Interviewer: How does a small protein grip a helical surface where hydrophobic and aromatic side chains lie among acidic and polar ones? That is the problem at this site on an SGNH hydrolase-type esterase domain-containing protein from Bacteroidota.

The target sequence: MKLRYLLKVVLALLMVSCSGRVQESKKIIAIGDSNGAFDYGWVAQLQKLLPNDVIYNTSVPGNTIGFDNLGQTRLNTLTNLETYLKEAQDSLKTVDYVVIMLGTNDSKYVFRDQKEEVLANMDTLISSIRYFFKDSKVPQILLVAPPPYGDDSILAEKYNGGNGRVKLLAGEYAKLAKQNHCEFVDVYHVFENTFMNYSKDGVHLNEEGQRIIAQNIFKKIK

The starting minibinder, 64 residues long: MKIKEEKLIFSFKDKNGDEYEVWRVLYDNKDEKKSKFPLILKFFGKNKKTGEFTKLGSPRFLKK

Structure prediction before any mutation:
Amino acid sequence: MKLRYLLKVVLALLMVSCSGRVQESKKIIAIGDSNGAFDYGWVAQLQKLLPNDVIYNTSVPGNTIGFDNLGQTRLNTLTNLETYLKEAQDSLKTVDYVVIMLGTNDSKYVFRDQKEEVLANMDTLISSIRYFFKDSKVPQILLVAPPPYGDDSILAEKYNGGNGRVKLLAGEYAKLAKQNHCEFVDVYHVFENTFMNYSKDGVHLNEEGQRIIAQNIFKKIK
Amino acid sequence: MKIKEEKLIFSFKDKNGDEYEVWRVLYDNKDEKKSKFPLILKFFGKNKKTGEFTKLGSPRFLKK
């Protein structure tokens, strides 16, 4: 074989090998609340598991799906959704995934009679994201059921009954994800019997708990 | 069914500048003879230029 043919074959093999190892960066929007917003939160932990991907984090402490929590429109994801999606799109250019973990604040005592509204708000959030992206690549959506609350005995009164409400919400999220053709991760049941190993206040997870959330999300979107 | 409430949730523009709205509409369902659920909640996208509505998500049936 002439040296020129050998060099062309080697170069072609090297280019194929490089192409086979080149993986495009995923562009991810994260929508969440306090657990998603912490510097050590599940979004930050997920970014560590996905070093070649870019995550735009819209999480806000106190965020709900569609209530003006504490009387504040800034804590209402639906009201702020256009701003979140436009800013994320401007930063990311394209969007491959939207990861949503909300429902903890929607399960506060003040919202105790609003389960169907919470579910309607999540259904709307999913549909609105797809409507916003209808003229481009529509991202895949991962719906994440939120972690438990602790028992009422350790909770501030504003959270009373929250664990029961989040448990019911997690079950309904599984059905809603199927109905909306979303991927689904059930973080509630990941922690159902162990939550207090990872939370002092019965609401927020420590860094290890956040990492467990991120690991479960990573397994789904990797 | 009669519209009981309607609310603009948010609006946005696409990259061509065309404007869209997302609406929440609550329907009074009390006149239905089989009404286990007195209220029906639906969501729509509206194209502001054409006035066309697009159903978003699935209807939700709310208790009294």

Designer: It has to cover the nonpolar patches while finding partners for the charges. Binder F10 rests against target L81, E82 and S128, for example, while binder arginines pair with target E116 and E117. All structures and binding effects here come from computation, not measurement.

Interviewer: Each variant builds on the best design so far, the template. What about Y20W+R24P, in the binder's second strand?

Designer: Y20 lies against target Y131 and hydrogen-bonds to K134, while R24 forms a salt bridge with target E117. Predicted affinity is far lower, with no reliable binding pose. Proline removes the charge and probably disrupts the strand, though tryptophan may share the blame.

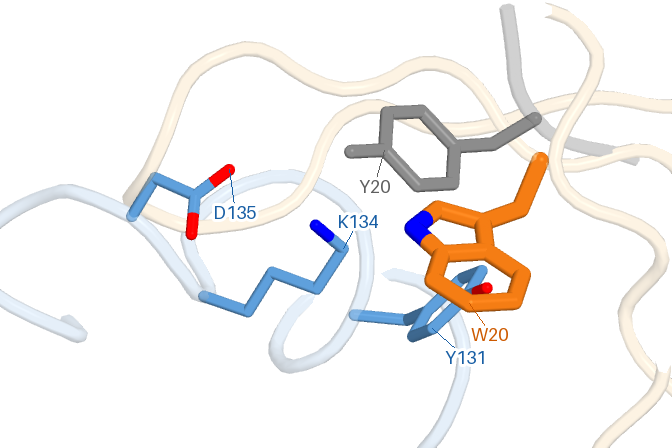
Y20W overlaid on the template's pose near target Y131, K134 and D135, with the old side chain gray, the new one orange and target residues blue. Dashes in these pictures mark polar contacts in a single prediction; the text goes by what most predictions agree on, which may be fewer bonds.

Interviewer: And V22T+G57S?

Designer: V22, in strand two, grazes target T124, S128 and Y131, and the backbone of loop residue G57 hydrogen-bonds to target S127. The pair is predicted to strengthen binding and becomes the template. T22 still makes only light contact, S57 meets target D123, and binder L56 picks up T124 and a backbone bond to S127. Binder D14 also pairs with target K134. Small hydroxyl groups may suit this polar surface, but neither mutation is tested alone.

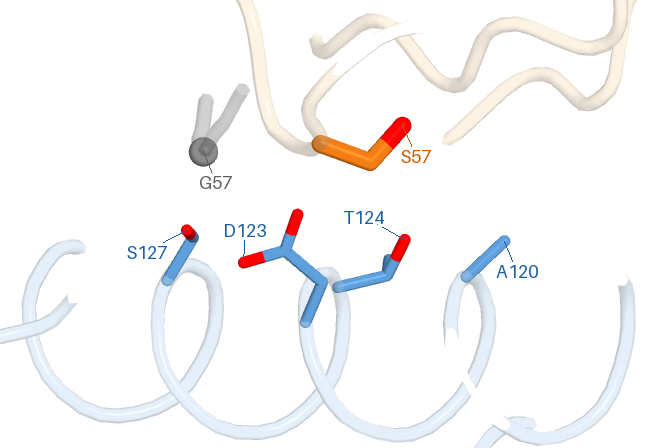
G57S beside target A120, D123, T124 and S127.

Interviewer: What does T54M+R60F do?

Designer: T54, in strand four, brushes target Y131. R60, in strand five, pairs with target E116 and lies along L119 and A120. Predicted affinity is much lower, and the binder cannot be placed with confidence. Losing the salt bridge is a plausible cause.

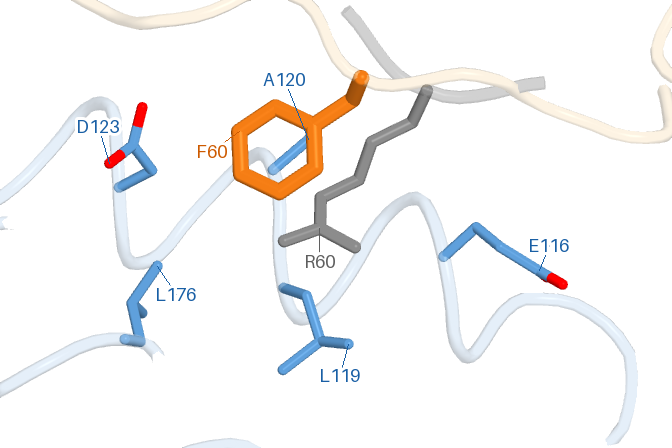
R60F among target E116, L119, A120 and D123.

Interviewer: How about L56I?

Designer: This loop leucine touches target T124 and S127, bonding to the latter through its backbone. The mutation is predicted to weaken binding sharply, leaving no dependable pose. Isoleucine branches closer to the backbone, so the loop may need leucine's particular shape.

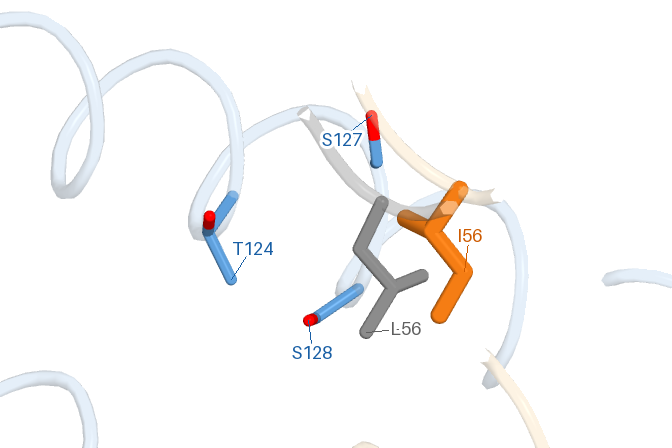
L56I beside target T124, S127 and S128.

Interviewer: What happens with F12N?

Designer: F12, in the first strand, nestles against target E82, Y131 and F132. Predicted affinity is far lower, and no clear pose emerges. A small amide probably cannot replace a ring against two aromatic neighbors.

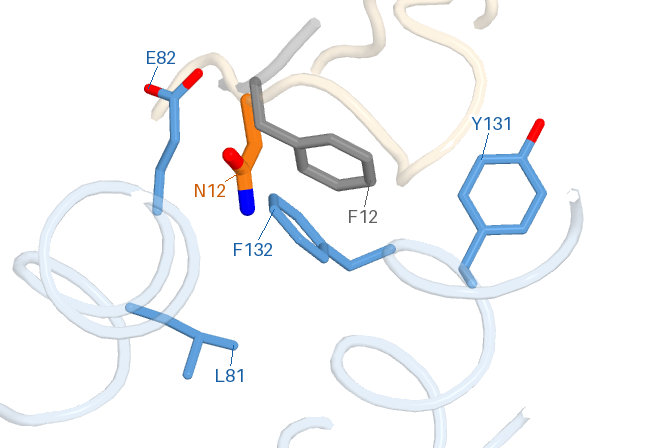
F12N overlaid on the template's pose near target L81, E82, Y131 and F132.

Interviewer: And F12D+R24D?

Designer: F12 occupies that aromatic patch, and R24 pairs with target E117. Predicted affinity is lower. The binder adopts a different pose, with D12 touching target L70 and pairing with K158, and D24 pairing with target R74. The acidic original site likely repels both aspartates, and new salt bridges elsewhere need not mean a better interface.

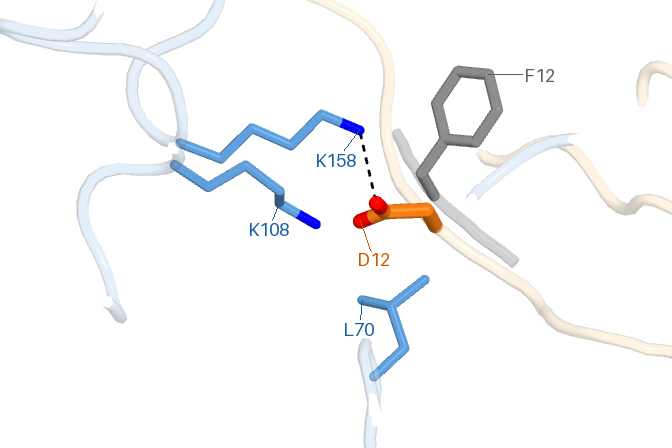
F12D near target L70, K108 and K158, with the template overlaid on the variant's pose.

Interviewer: What about F43E+F61I?

Designer: F43, in strand three, covers target A120 and T124, while F61, in strand five, scarcely reaches target E116. Together the mutations are predicted to weaken binding greatly, with no credible pose. Burying a carboxylate there may be costly, though F61I could contribute.

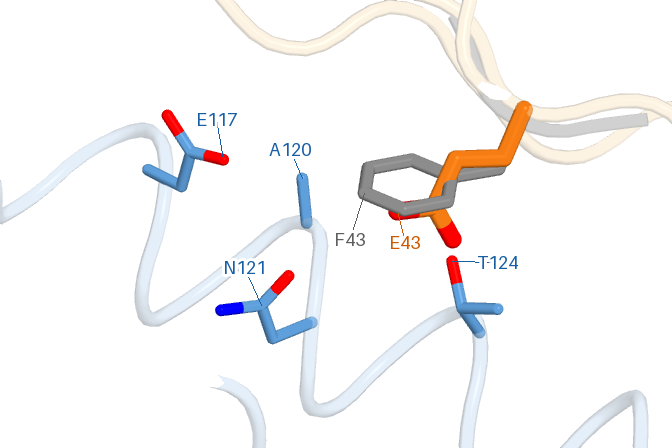
F43E overlaid on the template's pose near target E117, A120, N121 and T124.

Interviewer: How does K15A+F43I fare?

Designer: Loop residue K15 touches target D135 and hydrogen-bonds to its backbone, and F43 sits over target A120 and T124. Predicted affinity is much lower, and the placement is uncertain. The lost bond or isoleucine's branching could each be responsible.

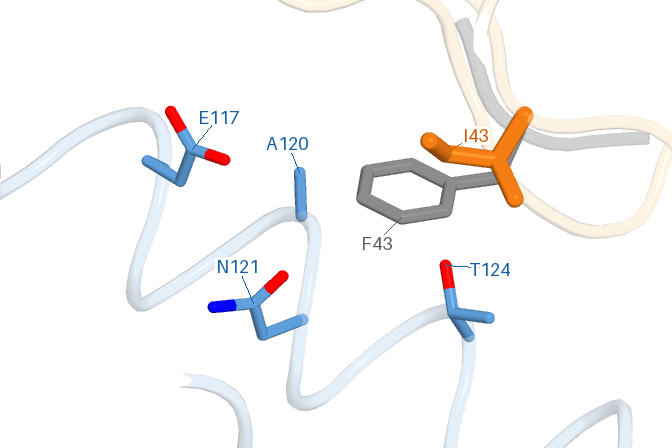
F43I overlaid on the template's pose near target E117, A120, N121 and T124.

Interviewer: And F12M?

Designer: It replaces the ring lying against target E82, Y131 and F132, and is predicted to weaken binding. Methionine keeps E82 and F132 and reaches S128, but loses Y131. Binder R60 gains a salt bridge with target D123 and cedes its A120 contact to binder S57. A flexible nonpolar chain seems only a partial substitute for the ring.

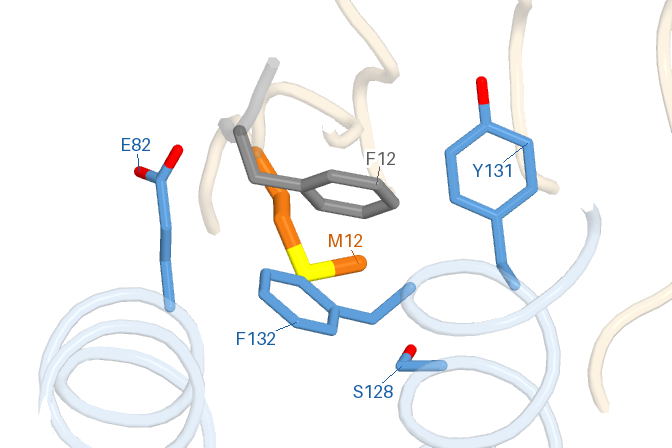
F12M among target E82, S128, Y131 and F132.

Interviewer: What comes of Y20Q+S57N?

Designer: Y20 leans on target Y131 and K134, and S57 on target D123. Predicted affinity is far lower, without a trustworthy pose. Lost aromatic packing may explain it, but asparagine might also crowd the loop.

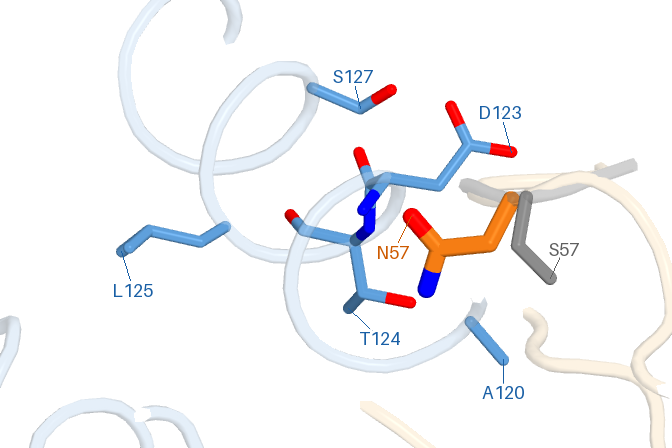
S57N overlaid on the template's pose near target D123, T124 and S127.

Interviewer: And S11N+Y20I?

Designer: S11, in strand one, skims target E82, while Y20 contacts target Y131 and K134. This pair is predicted to weaken binding severely, and the pose is unresolved. Every replacement of Y20 so far suggests that tyrosine matters, though each comes with another mutation.

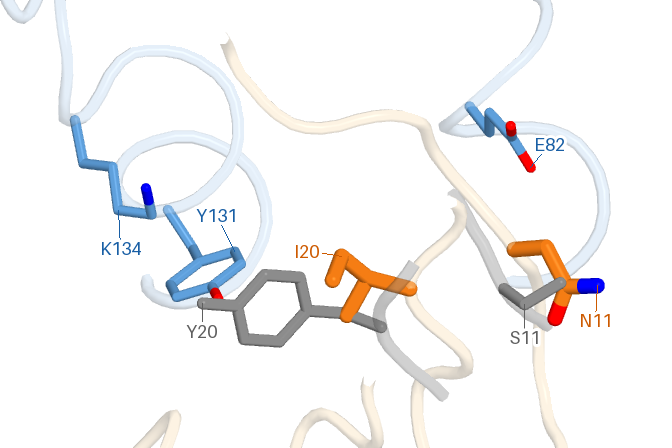
Y20I and S11N near target E82, Y131 and K134.

Interviewer: What about K13T+L56Y?

Designer: K13, in strand one, makes a backbone hydrogen bond to target E82, and L56 sits against target T124 and S127. Predicted affinity is much lower, with no convincing pose. As with isoleucine, tyrosine may fit poorly in leucine's space, but this variant cannot separate the two mutations.

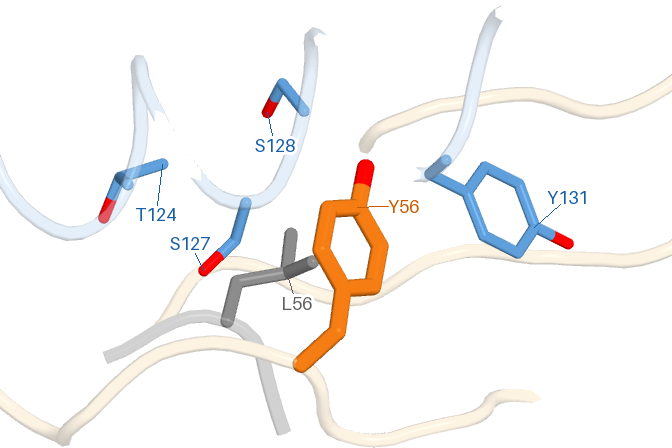
L56Y beside target T124, S127, S128 and Y131.

Interviewer: What does F43L do?

Designer: It replaces the ring over target A120 and T124. Predicted affinity is far higher, making this the template. L43 contacts target D123 and T124. Binder I9 reaches target T124, and binder R24 gains A120 and a hydrogen bond to N121. Some contacts go, including binder D14's salt bridge and binder L56's hold on T124. Leucine may let the sheet settle better, being smaller than phenylalanine without glutamate's charge or isoleucine's branch near the backbone.

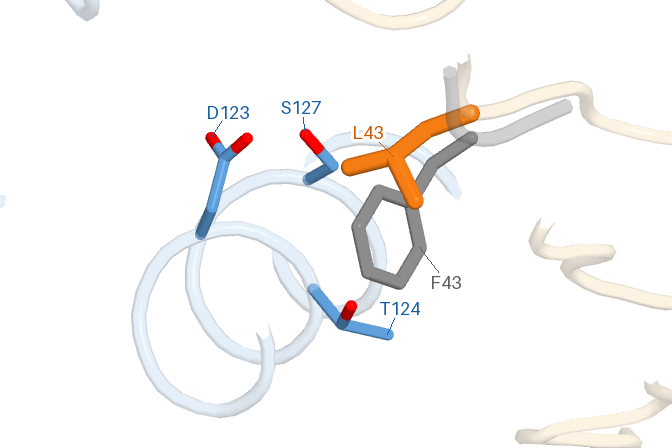
F43L near target D123, T124 and S127, with the earlier binder overlaid on the variant's pose.

Interviewer: How about K30E+G45A?

Designer: Loop residue K30 has no lasting target contact, and G45, in strand three, lightly meets target Y131. The variant is predicted to weaken binding greatly. Yet A45 rests on Y131 and binder R60 gains a salt bridge with target E116, so the contacts don't explain the result.

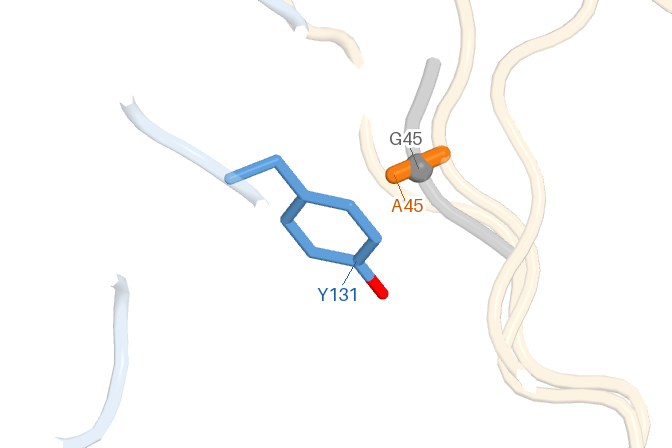
G45A beside target Y131.

Interviewer: And K13T+S57G?

Designer: K13 has its backbone bond to target E82, and S57 now only grazes target D123, S127 and N180. Predicted affinity is higher, and both mutations enter the template. T13 makes backbone hydrogen bonds with target E82 and K86, while G57 stays in light contact. Binder R60 pairs with target E116 and touches D123, though binder R24 loses a bond to T124. Either the added bond or the restored glycine's flexibility may help. Threonine's acceptance here also points toward L56Y as the earlier problem.

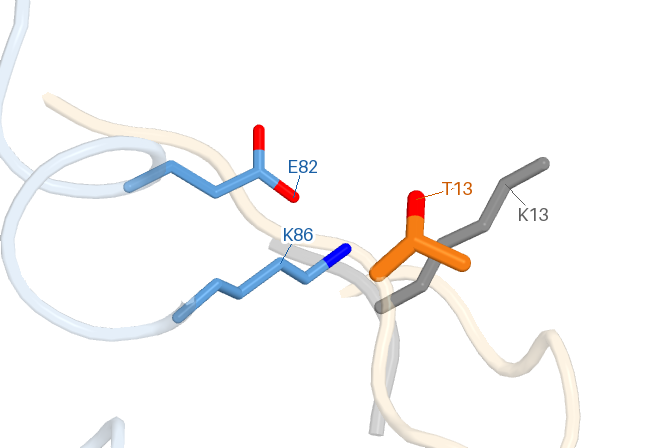
K13T beside target E82 and K86.

Interviewer: What happens with F12N+L56I?

Designer: F12 contacts target E82, Y131 and F132, and L56 now lies against target S127 and Y131. Predicted affinity is far lower, with no reliable pose. Each mutation is unfavorable alone on an earlier template, and those packing needs apparently persist.

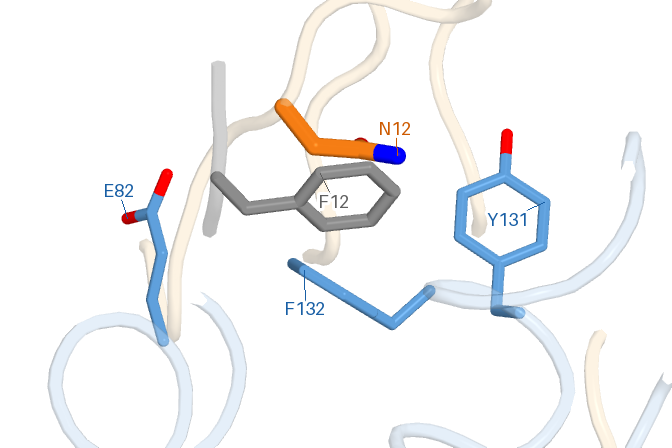
F12N beside target E82, Y131 and F132.

Interviewer: And F12N+R60L?

Designer: F12 holds the same patch, while R60 pairs with target E116 and touches L119 and D123. The combination is predicted to weaken binding sharply, leaving the pose uncertain. F12N could account for that alone, so the cost of R60L is unclear.

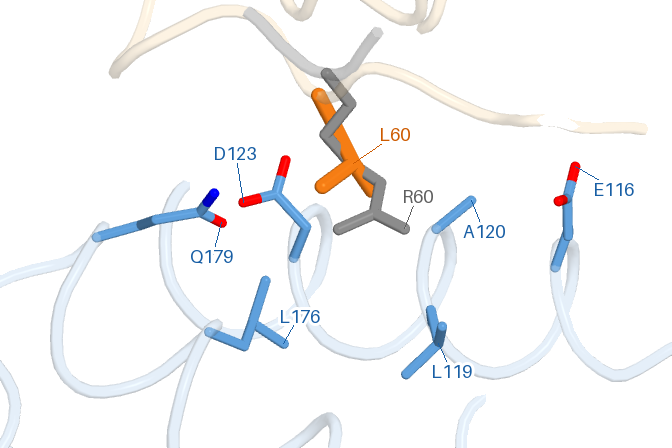
R60L among target E116, L119, A120 and D123.

Interviewer: Which design comes out best overall?

Designer: The one carrying K13T+V22T+F43L, with position 57 back to glycine. Its predicted affinity is far higher than the starting design's, and its interface is confidently modelled.

Its sequence: MKIKEEKLIFSFTDKNGDEYETWRVLYDNKDEKKSKFPLILKLFGKNKKTGEFTKLGSPRFLKK

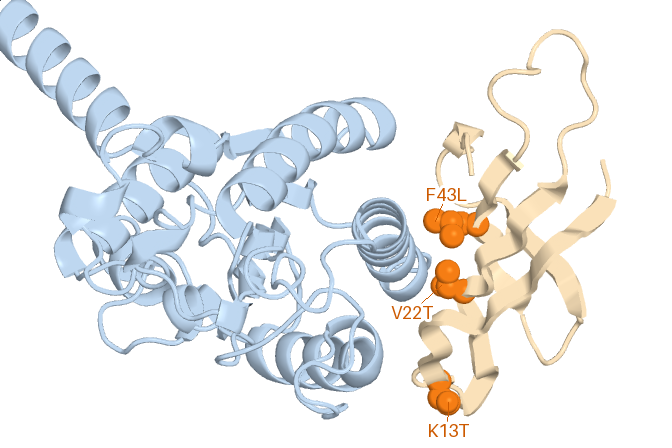
The final complex, with the target pale blue, the binder pale orange and side chains that differ from the start as orange spheres.

Interviewer: So what does this target want from a binder?

Designer: The predictions favor nonpolar side chains of particular shapes: phenylalanine at binder position 12 against target Y131 and F132, leucine at 43 over target D123 and T124, and leucine at 56 beside target S127 and Y131. Single mutations support those choices. Binder I9 and F10 extend the packing, though neither is varied.

Around that core, with less direct evidence, they favor tyrosine at 20 against target Y131 and K134, and arginines at 24 and 60 facing target E117 and E116. Binder T22 adds a hydrogen bond to target S128, and T13 adds backbone bonds to target E82 and K86. They disfavor acids facing this acidic surface, proline in the contacting strand, and giving up the ring at 12. Even isoleucine appears a poor stand-in where this interface takes leucine.